# Antibody Fv variants against an HPr family phosphocarrier protein

The target was an HPr family phosphocarrier protein from Eubacteriales.

Target sequence (residues cited without a prefix): MKQLEFTIVDPLGIHARPAGQLCKAVGTMGSAVKLAAGEKEVDARRIMSVMGLGIKGGATVRFTLEGESEEADAEKLAATLQEIGLV

Starting Fv (heavy chain H: and light chain L:, each numbered sequentially): VH: QVQLVQSGAEVKKPGASVKVSCKAFGYTFTDYDIHWVRQAPGQGLEWVGWIDPEDGDTKYAQKFQGRVTMTRDTSISTAYMELSRLRSDDTAVYYCARQEVYGDYLYMDVWGQGTMVTVSS VL: DIQMTQSPSSVSASVGDRVTIACRASQDVGYSLNWYQQRPGKAPQLLIYAADNLESGVPSRFSGSGSGTDFTLTINSLQPEDFATYYCQQMEFFPFTFGGGTKLEIK

Nothing was measured, and all structures and effects on binding are a model's predictions.

1. Methionine in place of L:Phe94 was predicted to bind better, and this design became the parent. The methionine kept the ring's contacts with target Met48 and Met51 and also reached Gly52, although H:Tyr105 lost its hydrogen bond to Arg17. A flexible nonpolar chain may fit this helical surface more closely than a rigid ring.

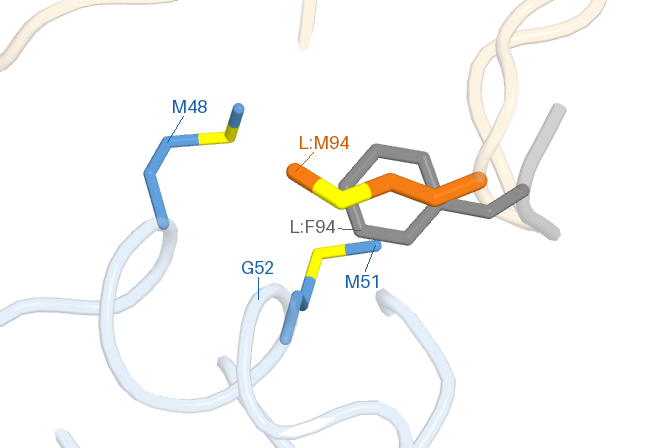
Methionine (orange) in place of L:Phe94 (gray), with target Met48, Met51 and Gly52 (blue). Dashes in these pictures mark polar contacts in a single prediction; a bond that most other predictions lack is treated as absent in the text.

2. Glutamate in place of H:Asp104, with isoleucine in place of L:Phe96, left computed binding about level, and the parent stayed. The aspartate had only grazed the target, whereas the glutamate lay against Arg17, and H:Leu106 met Ile47. The isoleucine gave up the ring's contacts with Met48 and Met51, so gains and losses may have cancelled.

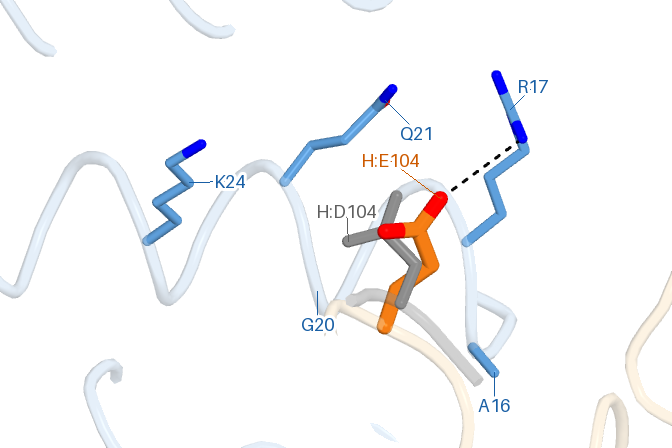
Glutamate in place of H:Asp104, near target Arg17, Gly20 and Lys24.

3. Isoleucine in place of H:Asp104 was computed to be roughly neutral and was not kept. It rested on Arg17 and Gly20, while L:Glu92 gained a salt bridge to Arg17. These added contacts brought no evident benefit.

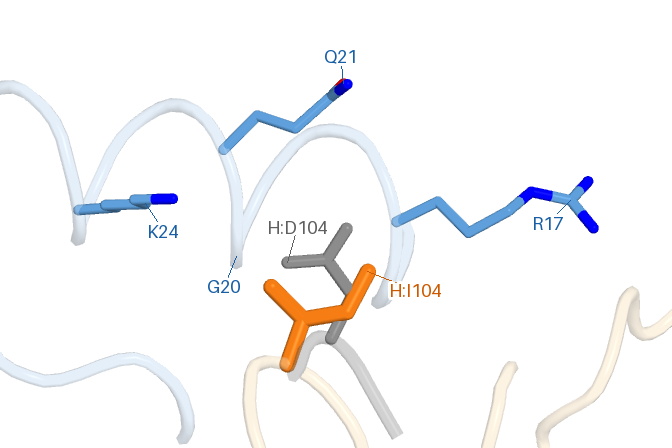
Isoleucine in place of H:Asp104, with target Arg17, Gly20, Gln21 and Lys24.

4. With serine in place of L:Asp52 and glutamine in place of L:Glu55, predicted binding hardly moved, and neither change was retained. Both CDR-L2 positions lacked steady contact with the target before and after, which probably explains why their charges mattered little.

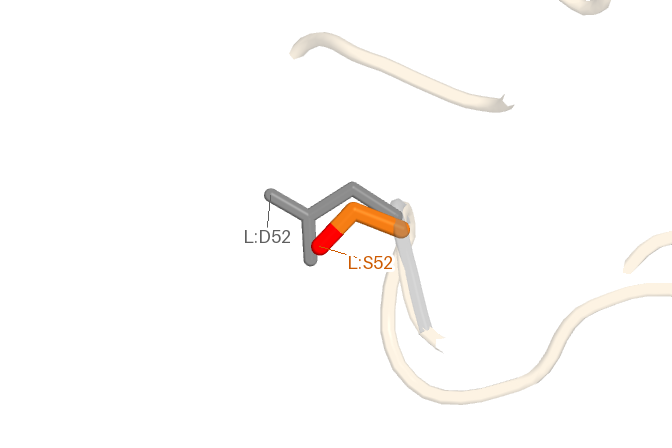
Serine in place of L:Asp52, with no target residue near enough to show.

5. Valine in place of L:Glu92 was predicted to bind far worse and was dropped. The CDR-L3 glutamate had hydrogen-bonded to His15 and the backbone of Arg17, while its own backbone bonded to that of Ala16. A carboxylate suits the exposed amides at the start of a helix, and valine's side chain cannot accept hydrogen bonds. This explanation rests on the parent, since the variant could not be placed reliably on the target.

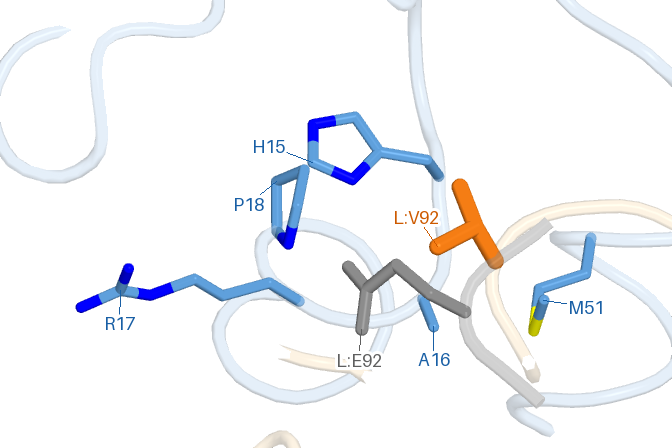
Valine in place of L:Glu92, with target His15, Ala16 and Arg17.

6. Isoleucine in place of L:Phe93 sent computed binding down, so the phenylalanine stayed. Both side chains touched Leu12 and His15, and the contacts alone did not explain the difference. A broad aromatic face may cover these loop residues better.

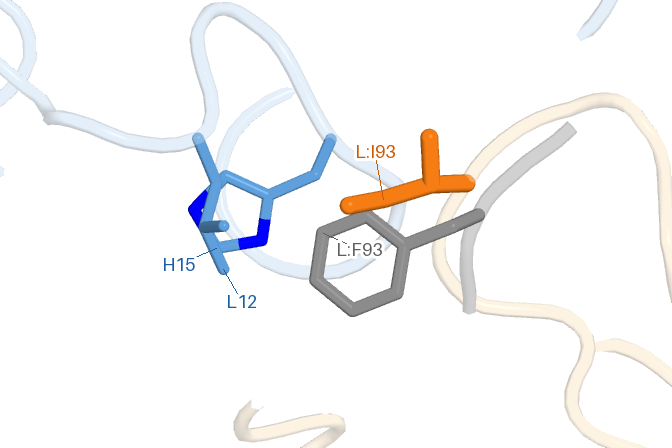
Isoleucine in place of L:Phe93, beside target Leu12 and His15.

7. Glutamine in place of H:Asp52 was predicted to bind about as well as the parent, which was retained. This CDR-H2 position traded its salt bridge to Arg46 for packing against that residue and a hydrogen bond to Ser49, and H:Leu106 reached Ile47. The new contacts plausibly offset the lost charge pair.

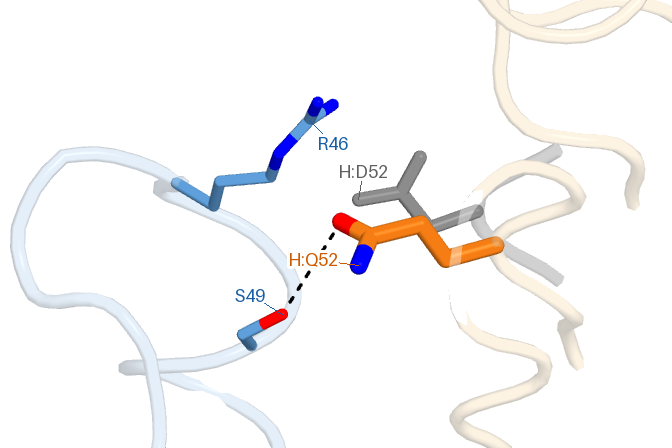
Glutamine in place of H:Asp52, with target Arg46 and Ser49.

8. Glutamate in place of H:Gly103, together with tryptophan in place of L:Met94, was computed to be unfavorable and was set aside. The glutamate only brushed Arg17 and Lys24, where glycine had made no steady contact. The tryptophan kept Met48 and Met51 and bonded to the Met51 backbone, but lost Gly52. H:Tyr105 and L:Glu92 gained contacts with Arg17. The bulky ring may have fitted poorly, but neither change was tested alone.

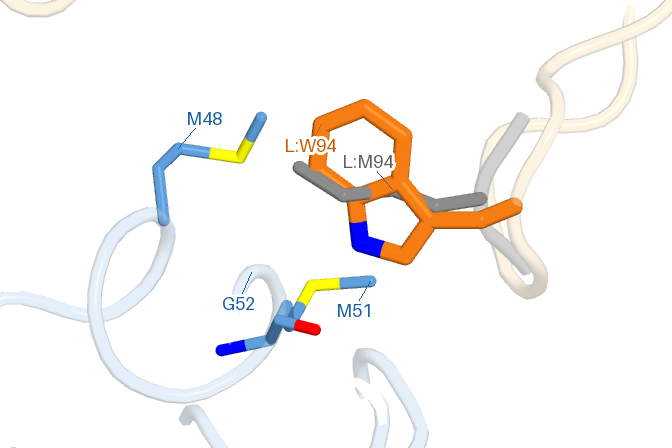
Tryptophan in place of L:Met94, with target Met48, Met51 and Gly52.

9. With asparagine in place of H:Asp55 and glutamate in place of H:Asp104, computed binding went up, giving a new parent. The longer glutamate settled against Arg17 and Gly20, and H:Leu106 against Ile47. Salt bridges from H:Asp55 to Arg46 and from H:Asp57 to Lys40 disappeared. Closer CDR-H3 packing may have outweighed these losses, although the glutamate had also appeared in the neutral design 2 and could not be credited alone.

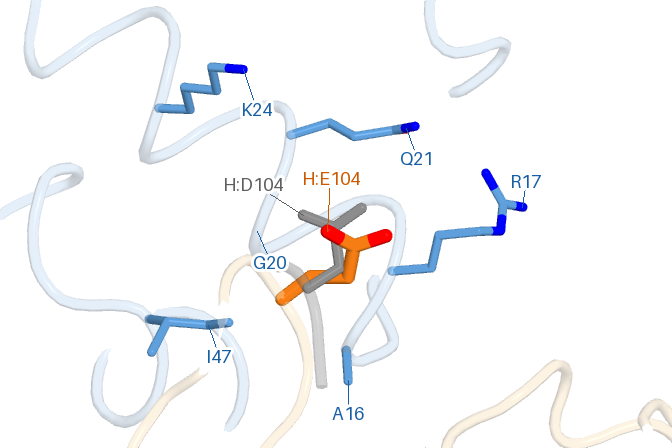
Glutamate in place of H:Asp104, with target Arg17, Gly20, Lys24 and Ile47.

10. Alanine in place of H:Trp50 and serine in place of L:Phe93 lowered computed binding sharply, and both were discarded. The alanine still touched Met48, but the serine lost Leu12 and His15. Despite new CDR-H2 contacts with Arg46 and Ser49, Gly52 lost its hydrogen bond from H:Lys59 and its contact with L:Met94. Removing two large rings probably left nonpolar surface uncovered, though their separate costs were unresolved.

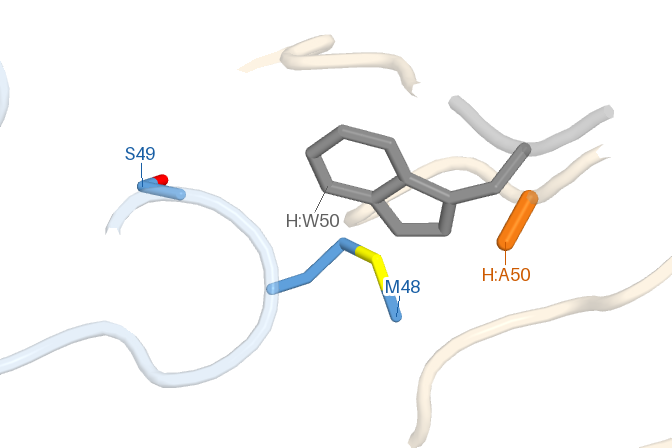
Alanine in place of H:Trp50, near target Met48 and Ser49.

11. Aspartate in place of H:His35, with proline in place of H:Lys59, was computed to be strongly unfavorable, and the parent stood. The aspartate lost the histidine's marginal contact with Met48. The proline touched Met48 and Gly52 but lacked the lysine's hydrogen bond to the Gly52 backbone. L:Met94 and L:Phe96 both came away from Met48, and L:Met94 from Gly52, suggesting that the pair disturbed packing across both chains.

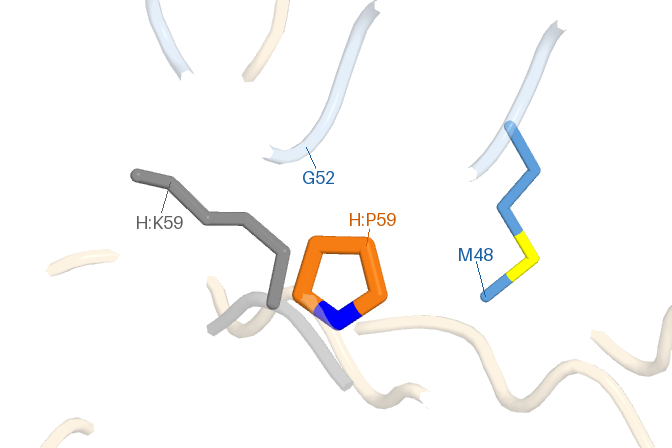
Proline in place of H:Lys59, with target Met48 and Gly52.

12. Asparagine in place of H:Asp33 was predicted to bind worse and was not adopted. The CDR-H1 aspartate had only skimmed Arg46 and Met48, while the asparagine leaned on Met48. However, H:Asp57 lost a hydrogen bond to Ser49 and H:Lys59 lost its hold on Gly52, so the cost may have arisen in the neighboring loop.

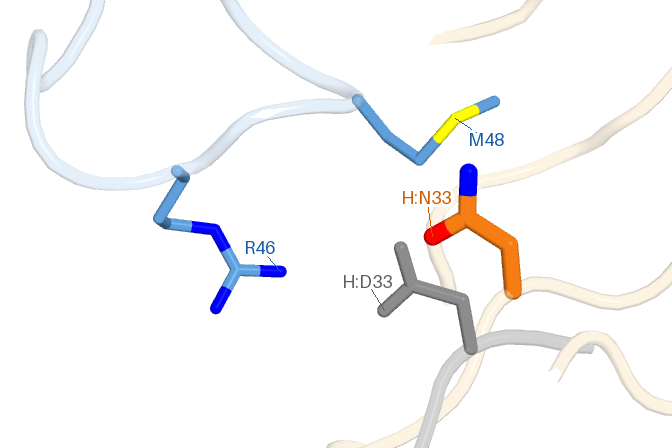
Asparagine in place of H:Asp33, with target Arg46 and Met48.

13. With glutamine in place of H:Asp33 and phenylalanine in place of L:Met94, computed binding went down steeply, and neither was kept. The glutamine met Met48, but L:Phe94 and H:Lys59 did not pack against Gly52, and the salt bridge from H:Glu54 to Arg46 gave way to simple contact. Design 1 suggested that restoring the phenylalanine accounted for some of the loss.

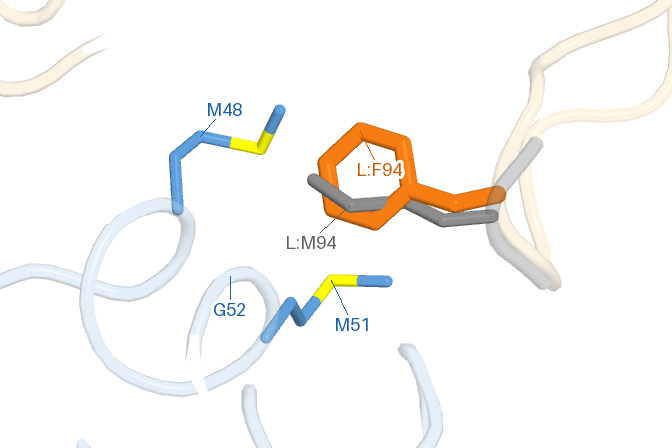
Phenylalanine in place of L:Met94, with target Met48, Met51 and Gly52.

14. Tryptophan in place of H:Asp33 was predicted to bind much worse, leaving the parent unchanged. The indole reached Arg46, Ile47 and Met48, but L:Met94 lost Met48 and Gly52. Its bulk may have shifted the target away from the light chain without adding hydrogen bonds in return.

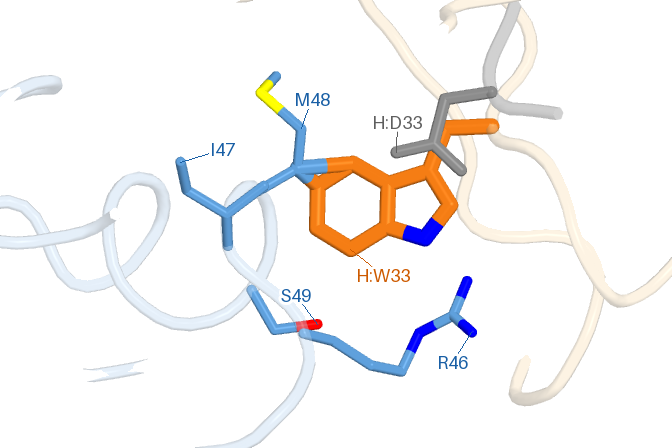
Tryptophan in place of H:Asp33, with target Arg46 through Ser49.

15. Methionine in place of H:Glu54 made little difference to predicted binding and was not carried forward. Packing against Arg46 replaced a salt bridge to it, suggesting that this position did not need a charge.

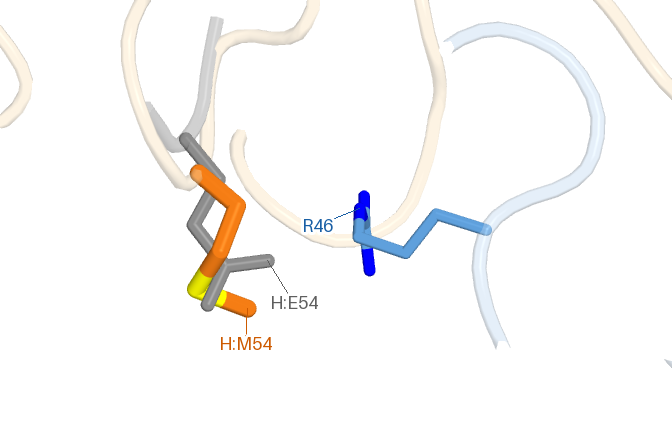
Methionine in place of H:Glu54, beside target Arg46.

16. Tyrosine in place of H:Asp33, with tyrosine in place of L:Gly30, was computed to be favorable, and both were kept. Unlike the aspartate, H:Tyr33 lay against Arg46 and Met48 and hydrogen-bonded to the backbone from Arg46 to Ser49 and to the Ser49 side chain. L:Tyr30 covered His15 and Arg17, where glycine had made no steady contact. H:Asp52 gained a bond to Ser49 as H:Asp57 lost one, and H:Glu54 and H:Val101 packed against Arg46, while H:Glu104 left Arg17 and L:Met94 left Met48. The H:Tyr33 hydroxyl may satisfy backbone groups that the other replacements did not, but either tyrosine could have supplied the gain.

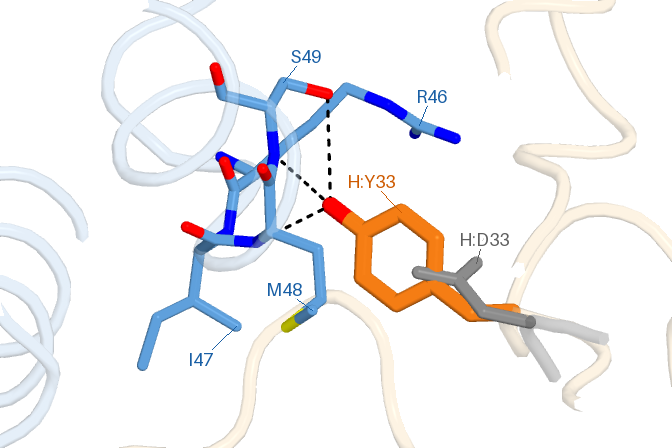
Tyrosine in place of H:Asp33, with target Arg46 through Ser49.

Design 16 was the best overall and was predicted to bind far better than the start, with a confidently modelled interface. It carried H:Tyr33, H:Asn55, H:Glu104, L:Tyr30 and L:Met94.

Final Fv: VH: QVQLVQSGAEVKKPGASVKVSCKAFGYTFTDYYIHWVRQAPGQGLEWVGWIDPENGDTKYAQKFQGRVTMTRDTSISTAYMELSRLRSDDTAVYYCARQEVYGEYLYMDVWGQGTMVTVSS VL: DIQMTQSPSSVSASVGDRVTIACRASQDVYYSLNWYQQRPGKAPQLLIYAADNLESGVPSRFSGSGSGTDFTLTINSLQPEDFATYYCQQMEFMPFTFGGGTKLEIK

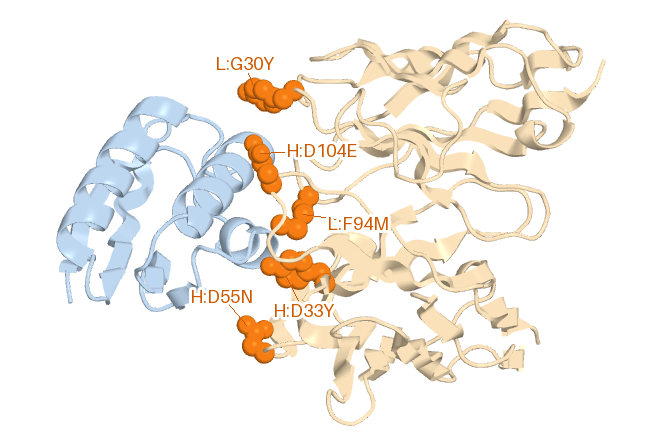
The final complex, with the target pale blue, the binder pale orange and side chains that differ from the start as orange spheres.

The predictions favored nonpolar cover for target Met48 and Met51, supplied by H:Trp50, H:Leu106, L:Phe96 and a flexible L:Met94. Around Leu12, His15, Ala16 and Arg17, they favored the hydrogen-bonding carboxylate of L:Glu92 beside the aromatic L:Phe93. Two tyrosines were favored as a pair, H:Tyr33 at the backbone from Arg46 to Ser49 and L:Tyr30 over His15 and Arg17, as was H:Asn55 with H:Glu104. Individual salt bridges to Arg46 appeared replaceable, whereas several poorer designs lost contact between H:Lys59 and Gly52. The predictions argued against valine in place of L:Glu92, smaller side chains in place of L:Phe93, rings in place of L:Met94, and asparagine or tryptophan in place of H:Asp33. Replacing H:Trp50, H:His35 or H:Lys59 also looked risky, although each was tested only alongside another change.